# A nanobody against a halobacterial TrmB domain

The starting design is a nanobody (VHH) modelled against a TrmB N-terminal domain-containing transcription regulator from Halobacteria. It sits across one of the target's helices, with CDR2 on one side and CDR3 on the other. All structures and effects here are computer predictions, and none is confirmed by experiment.

Target sequence: MTGEADNRAREEAIEQLTELGLGLYAARTFVGLTVLSRGTAVEVSRTTDVPRTRVYDAVEELSEAGLVAIEESTPKRFTPVGGDEAADLLLERYESRVETLRAALSTVEGEHDRS

Starting nanobody: QVQLVETGGGLVQPGGSLKLSCAASGSSISTYGLGWYRQAPGKQRELVATMARRGLTFSEDSVKGRFTISRDNAKNTVYLQMNSLKPEDTAVYYCNAADPDDPDVEYWGQGTQVTVSS

Here is the predicted structure of the unmutated complex.
Amino acid sequence: MTGEADNRAREEAIEQLTELGLGLYAARTFVGLTVLSRGTAVEVSRTTDVPRTRVYDAVEELSEAGLVAIEESTPKRFTPVGGDEAADLLLERYESRVETLRAALSTVEGEHDRS
Amino acid sequence: QVQLVETGGGLVQPGGSLKLSCAASGSSISTYGLGWYRQAPGKQRELVATMARRGLTFSEDSVKGRFTISRDNAKNTVYLQMNSLKPEDTAVYYCNAADPDDPDVEYWGQGTQVTVSS
């Protein structure tokens, strides 16, 4: 399947994932895994522009975000969470980052007031 | 700019062990994905083991259980512990550091020779 609508959806997902704070290779890897449903580093590199050697860093980032499960088979296999769950997890993480920002900006504003 | 220098290679008998070191300078290794690669004469360079930026490790099947990648951030050094060495492990071993967020940022060492022979 090579439909233009499918390619546009992949590109849009990658763009939104990077805007939500994922590294470029992590975003590409997650979308590639979503297409595969379950894949190895080799399969990810064949489906995406991510070099096989960079897939492991991408998977580490994704796993820490709760977006991917790592199976210790030989070869290792990676399973992404579903799209709705990914959206929920990323929203929660983004909200947490905004709260951290809010606290930090309050401190910075306090520095100005203490002239 | 990161410079990587491998040491610890040498001649070893089958079944023996070696520990390779890769000293980094110019920037902290904690910000990079790290890897060890090897290249035997007449063959393509192949991945041996990687350590992702926050510590998740992977080893290729041919060395799994025998080779362990590790790092010491205080010494800015990455290591490869090689046990149960086989003649097939004979190669030049290269250290690699790559920024997982920037495709254009990748550094390689000059390599260290490991020879496993009777």

Numbering runs sequentially along each chain, not by an antibody scheme. The binder's CDR2 gathers its backbone around target E60, and its R54 forms a salt bridge with target E64. In CDR3, P100 rests on target D57 and P103 on target Y25. From the framework, Y37 touches target T53 and E60 pairs with target R52.

Substitutions always refer to the binder. Each candidate is compared with the parent, meaning the best design so far.

## CDR2 and the CDR3 tip

The first candidate combines L56F and P103K, and its predicted affinity is lower. In the parent, L56 lies against target E60 and hydrogen-bonds to it through the backbone, while P103 meets target Y25. The variant has no reliable binding pose, so a bulkier ring in CDR2 and a flexible charge in CDR3 are both possible causes.

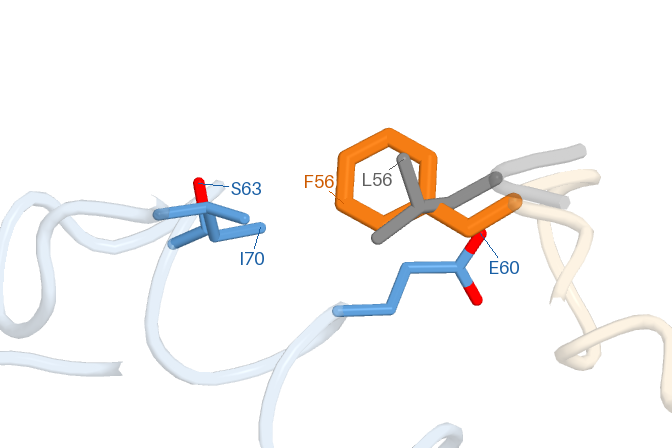
L56F near target E60, S63 and I70, with the old side chain gray, the new one orange and target residues blue. Throughout, dashed lines are the polar contacts of just the one model drawn; the text counts only contacts that most of the models share.

With T50V and P103Y, predicted affinity is higher. In CDR2, T50 only grazes target Y56, whereas the similarly shaped but nonpolar valine packs against it. Y103 keeps the contact with target Y25, adds L24 and hydrogen-bonds to the backbone of both, while its own backbone bonds to target R54. Binder D101 also no longer sits near the like charge of target E61, and K64 replaces D61 against target T74. Either substitution could contribute, and both carry forward in the new parent.

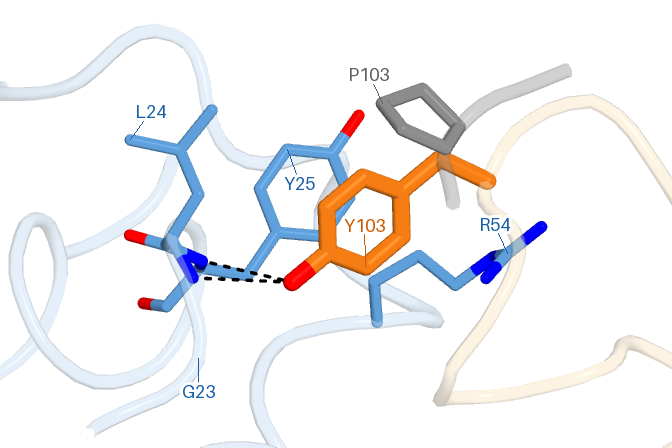
P103Y beside target G23, L24, Y25 and R54.

Pairing R54F with Y103W makes predicted affinity much lower. Phenylalanine cannot keep binder R54's salt bridge to target E64, and tryptophan lacks the hydroxyl that Y103 offers to the backbone of target L24 and Y25. No dependable pose emerges to show which matters more.

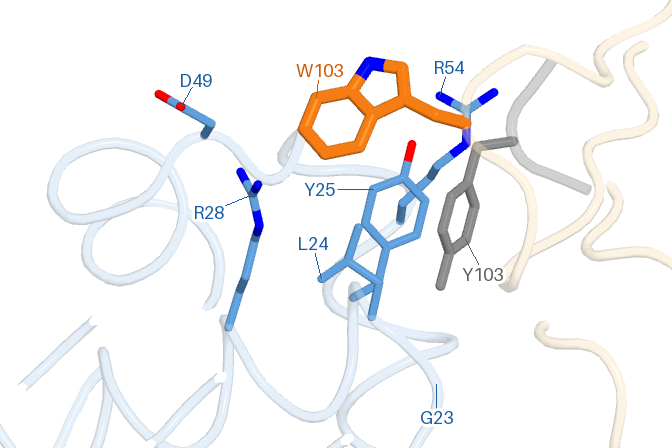
Y103W with target L24, Y25, R28 and R54.

F58Y with P100R also gives far lower predicted affinity. The parent's F58, in CDR2, rests on target Y56, and P100 on target D57. An arginine near an aspartate looks attractive, but it costs a proline that may shape CDR3, and the added hydroxyl at 58 needs room and a partner. The complex is too uncertain to test either idea.

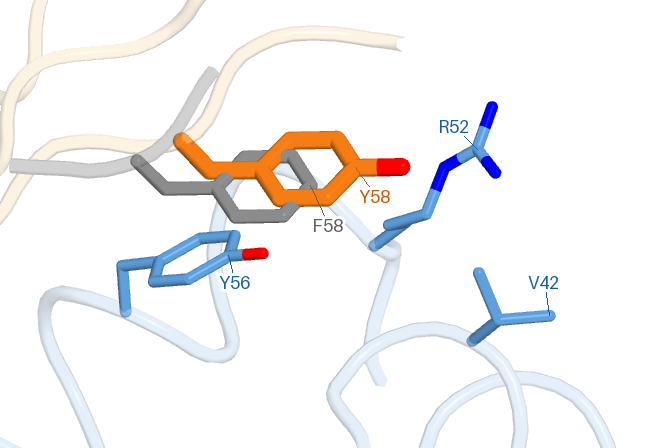
F58Y among target V42, R52 and Y56.

Predicted affinity is sharply lower for G55Y plus Y103F. G55 lends its backbone to target E60 in a turn that may have little tolerance for a side chain. Phenylalanine at 103 keeps the ring but drops the hydroxyl that bonds to target L24 and Y25. Without a settled pose, both explanations remain inferences.

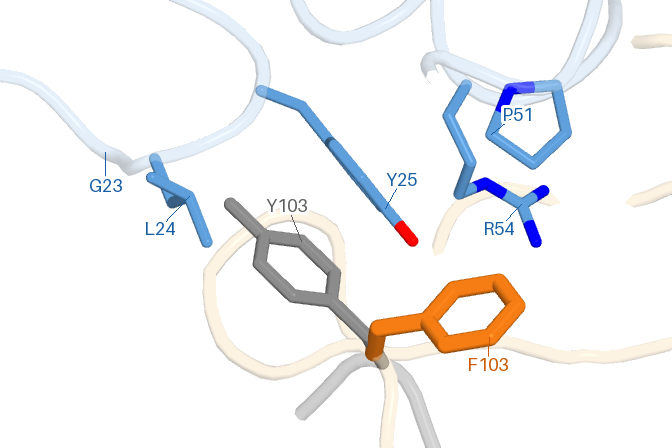
Y103F near target L24, Y25, P51 and R54.

R54G and Y103D together yield lower predicted affinity and no trustworthy pose. Glycine removes the binder side chain that lies along target E60 and E64, while aspartate is probably too short to take over tyrosine's contacts with target L24 and Y25.

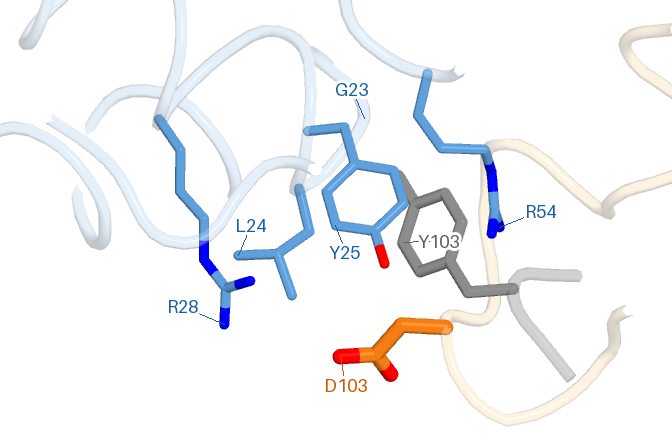
Y103D beside target L24, Y25, R28 and R54.

When Y103D comes with P100G instead, predicted affinity is again lower. This time there is a pose to read: D103 makes no lasting contact with the target, and G100 trades proline's packing on target D57 for a backbone hydrogen bond to target R54. One new bond apparently cannot pay for the lost packing and tyrosine's bonds.

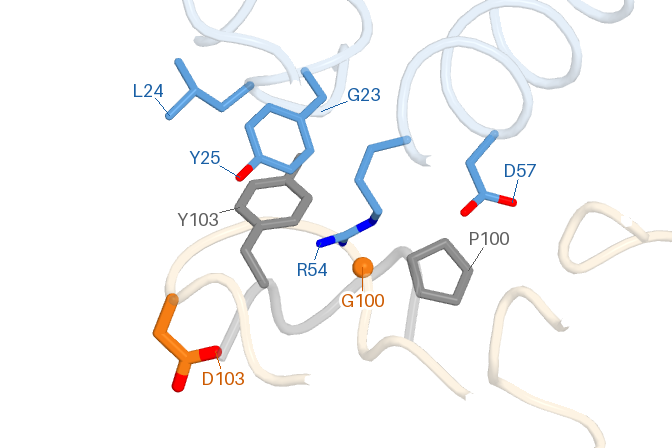
Y103D and P100G with target L24, Y25, R54 and D57.

The candidate carrying G55S and Y103W has much lower predicted affinity. Even serine restricts the backbone angles open to glycine, which could disturb the turn around target E60. But tryptophan again displaces the tyrosine at target L24 and Y25, and the unresolved pose leaves the two effects entangled.

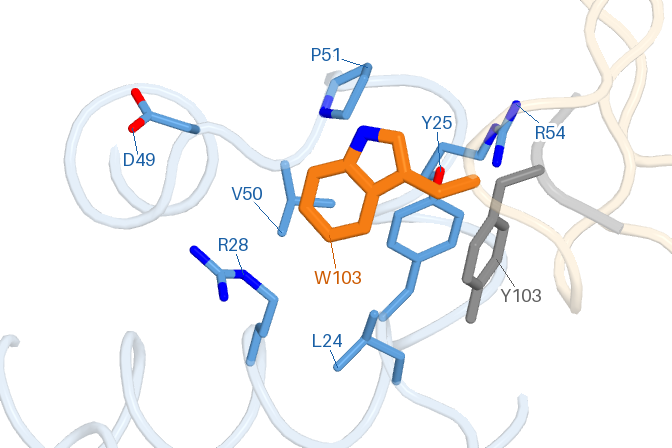
Y103W near target L24, Y25, D49 and R54.

## Against the central helix

For L56W with D99W, predicted affinity is far lower. In this parent, L56 nestles among target Y56, E60, I70 and K76, and D99 in CDR3 bonds through its backbone to target R54. No convincing complex forms, plausibly because tryptophan overfills the leucine's niche or distorts CDR3.

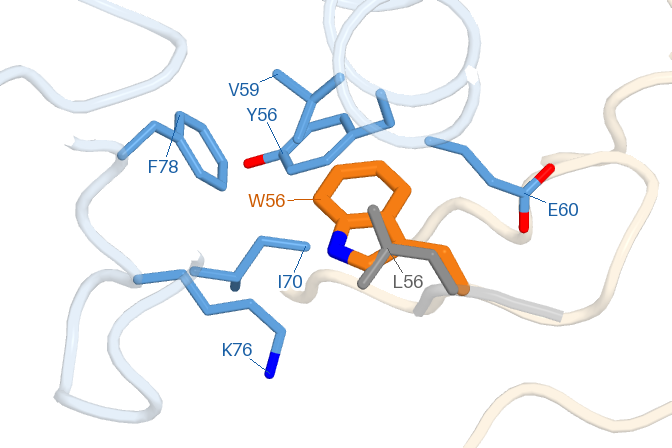
L56W laid onto the parent's pose, among target Y56, V59, E60, I70, K76 and F78.

D99N plus P100L leaves predicted affinity much lower too, with no reliable pose. Asparagine could in principle keep the backbone bond to target R54, and leucine could still touch target D57. The parent's contacts therefore explain little, though losing a charge or proline's rigidity might reshape the loop.

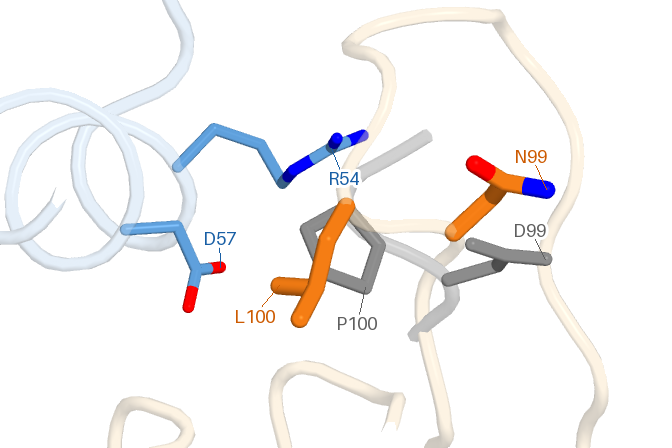
P100L and D99N beside target R54 and D57.

A52H and F58W bring a steep drop in predicted affinity. Binder A52 presses against target D57 and E60, and F58 against target Y56. Both replacements add bulk right at the helix surface, so crowding is a reasonable guess for why the pose becomes uncertain.

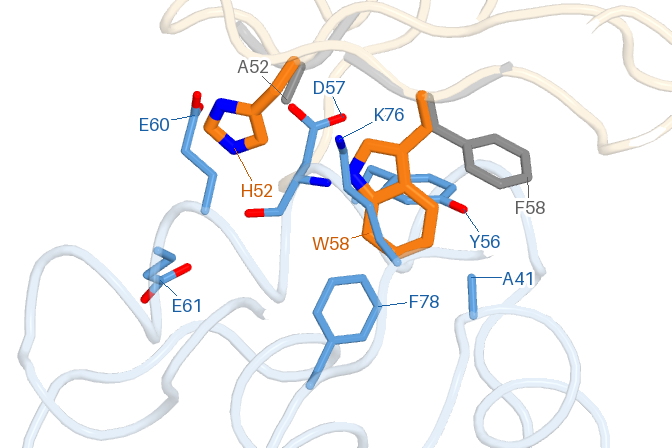
F58W and A52H laid onto the parent's pose, with target Y56, D57, E60, K76 and F78.

A52G alone makes predicted affinity far lower. Here the cause is isolated: removing one methyl group is enough to lose a well-defined pose. Alanine probably both fills the small space against target D57 and E60 and steadies CDR2. Along with the histidine candidate, this suggests a narrow size preference.

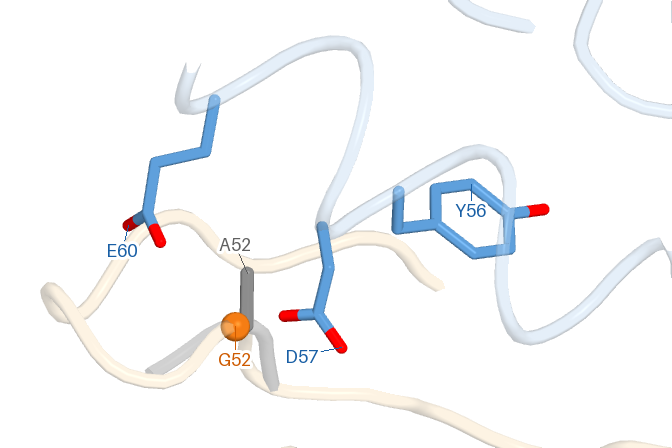
A52G facing target Y56, D57 and E60.

## The CDR2 flanks and neighbouring loops

Combining R54W with F58G gives higher predicted affinity. W54 gives up the salt bridge to target E64 but keeps the backbone bond to target E60 and lays its broad ring against both glutamates. G58 hardly reaches target Y56, yet neighbouring binder T57 gains a backbone hydrogen bond to target K76. Removing the phenyl ring may let this strand settle closer, though neither substitution is tested alone. The pair becomes part of the parent, so the salt bridge is dispensable in this setting.

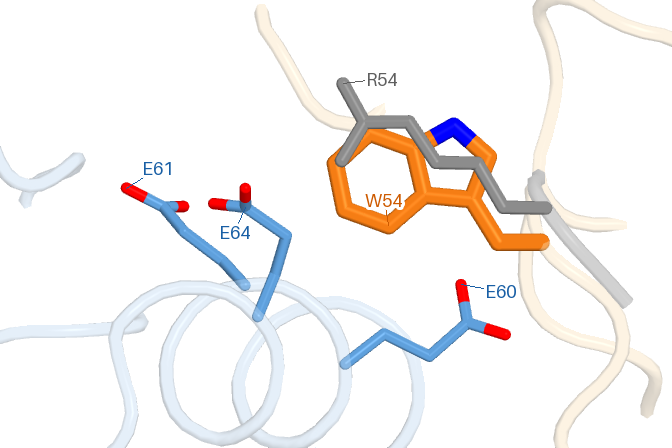
R54W alongside target E60, E61 and E64.

With P100L and Y103F, predicted affinity is much lower. The candidate loses both the proline on target D57 and the hydroxyl that bonds to target L24 and Y25, and it cannot be placed with confidence. Keeping these positions hydrophobic does not seem to be enough.

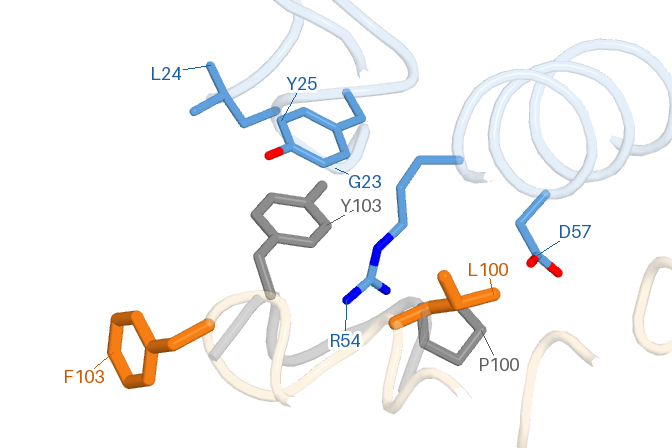
P100L and Y103F laid onto the parent's pose, near target L24, Y25, R54 and D57.

Predicted affinity is higher with G58D on its own. Where glycine only brushes target Y56, aspartate hydrogen-bonds to it and to the backbone of target K76, while packing against Y56, P75 and K76. This site appears to suit a short hydrogen-bond acceptor, which could also explain why the tyrosine and tryptophan candidates offer no advantage here. D58 is carried forward.

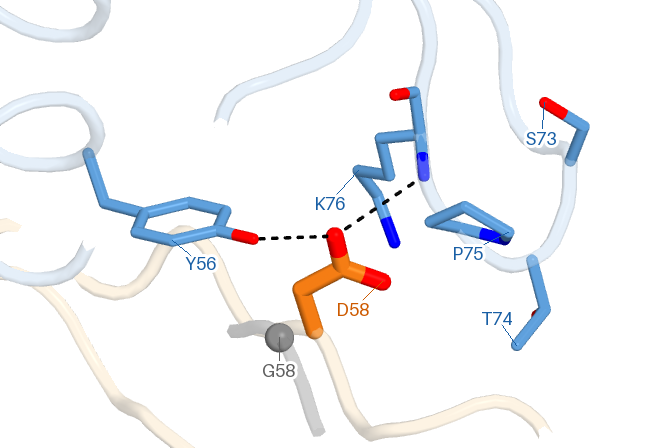
G58D among target Y56, S73, T74, P75 and K76.

R53I together with D99L results in far lower predicted affinity and no stable pose. Binder R53 bonds to target D57 and E60, and D99 to target R54, all through the binder's backbone. Those contacts do not directly account for the loss, but the hydrophobic replacements may alter loop shape or remove favourable charge.

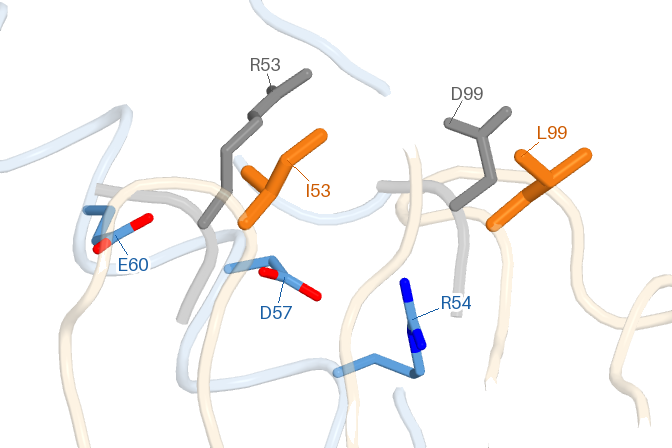
R53I and D99L near target R54, D57 and E60.

## CDR1 and the surrounding contacts

For G33K with Y103I, predicted affinity is much lower. G33 in CDR1 just skims target D57, so a lysine there could find an opposite charge but may lack room. Isoleucine meanwhile cannot supply tyrosine's side-chain bonds to target L24 and Y25. No clear pose distinguishes these possibilities.

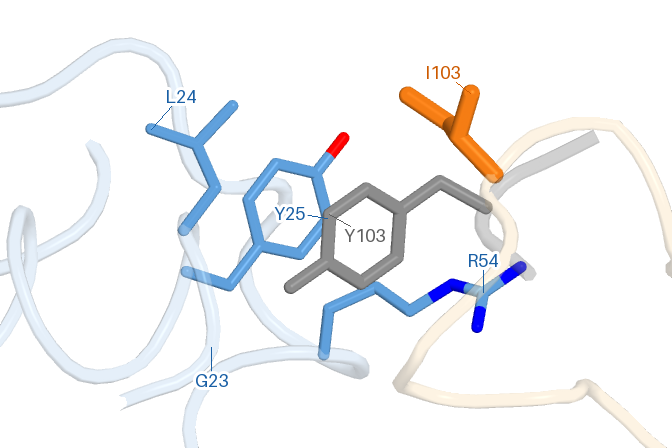
Y103I laid onto the parent's pose, beside target G23, L24, Y25 and R54.

G33F and S59T give far lower predicted affinity. F33 does add packing against target T53, Y56 and D57, while T59 in CDR2, like the serine, only grazes target T74 and P75. However, framework Y37 loses both its hydrogen bond and its packing with target T53, and Y103 loses its bond to target L24. The new ring probably wedges the partners apart, although S59T is not separately tested.

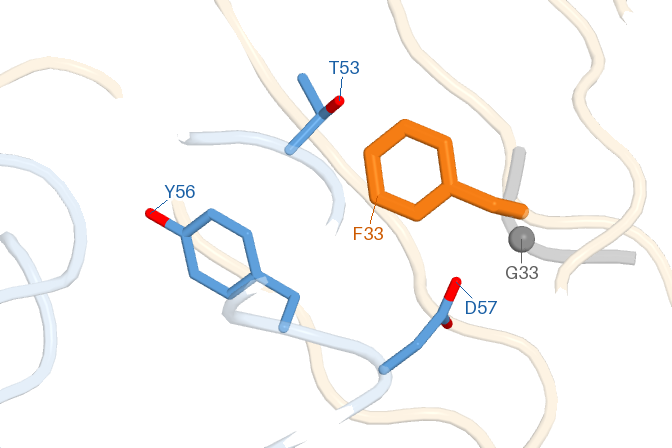
G33F against target T53, Y56 and D57.

## What this target wants

The best design is the G58D candidate, which differs from the start by T50V, R54W, F58D and P103Y. Its predicted affinity is much higher than the starting design's, and its interface is modelled with confidence.

Final nanobody: QVQLVETGGGLVQPGGSLKLSCAASGSSISTYGLGWYRQAPGKQRELVAVMARWGLTDSEDSVKGRFTISRDNAKNTVYLQMNSLKPEDTAVYYCNAADPDDYDVEYWGQGTQVTVSS

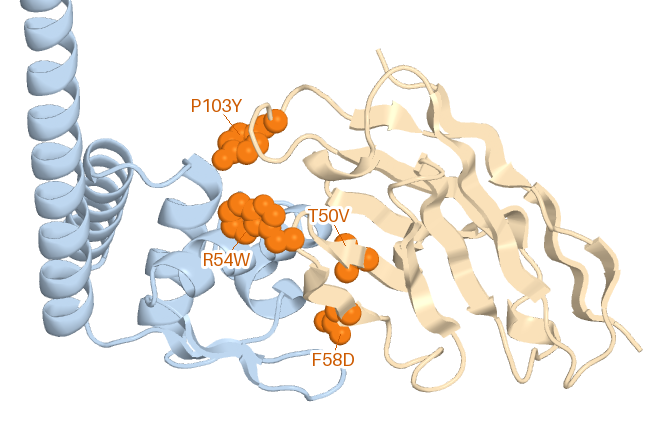
The whole final complex, with the target pale blue, the binder pale orange and side chains that differ from the start as orange spheres.

The predictions favour a CDR2 whose backbone, from R53 through L56, wraps target E60. Around it they favour closely fitted side chains: valine at 50 on target Y56, alanine at 52 against the helix, and leucine at 56 reaching target V59 and I70. Tryptophan at 54 can cover target E60 and E64 without a charge. At 58, a short acceptor that links target Y56 to the K76 backbone is favoured, and this is the only gain traced to a single substitution.

In CDR3, the preferred arrangement is tyrosine at 103, its ring and hydroxyl engaging target L24 and Y25, with proline at 100 on target D57 and backbone bonds from 99, 103 and 105 to target R54. The framework contributes Y37 and L47 at target T53, and E60 paired with target R52.

The predictions argue most directly against shrinking A52 to glycine. They also discourage adding bulk at 33, 52, 55 or 56 and replacing R53, D99, P100 or Y103, although that evidence comes from paired substitutions. New contacts appear to help only when they leave the surrounding hydrogen bonds in place.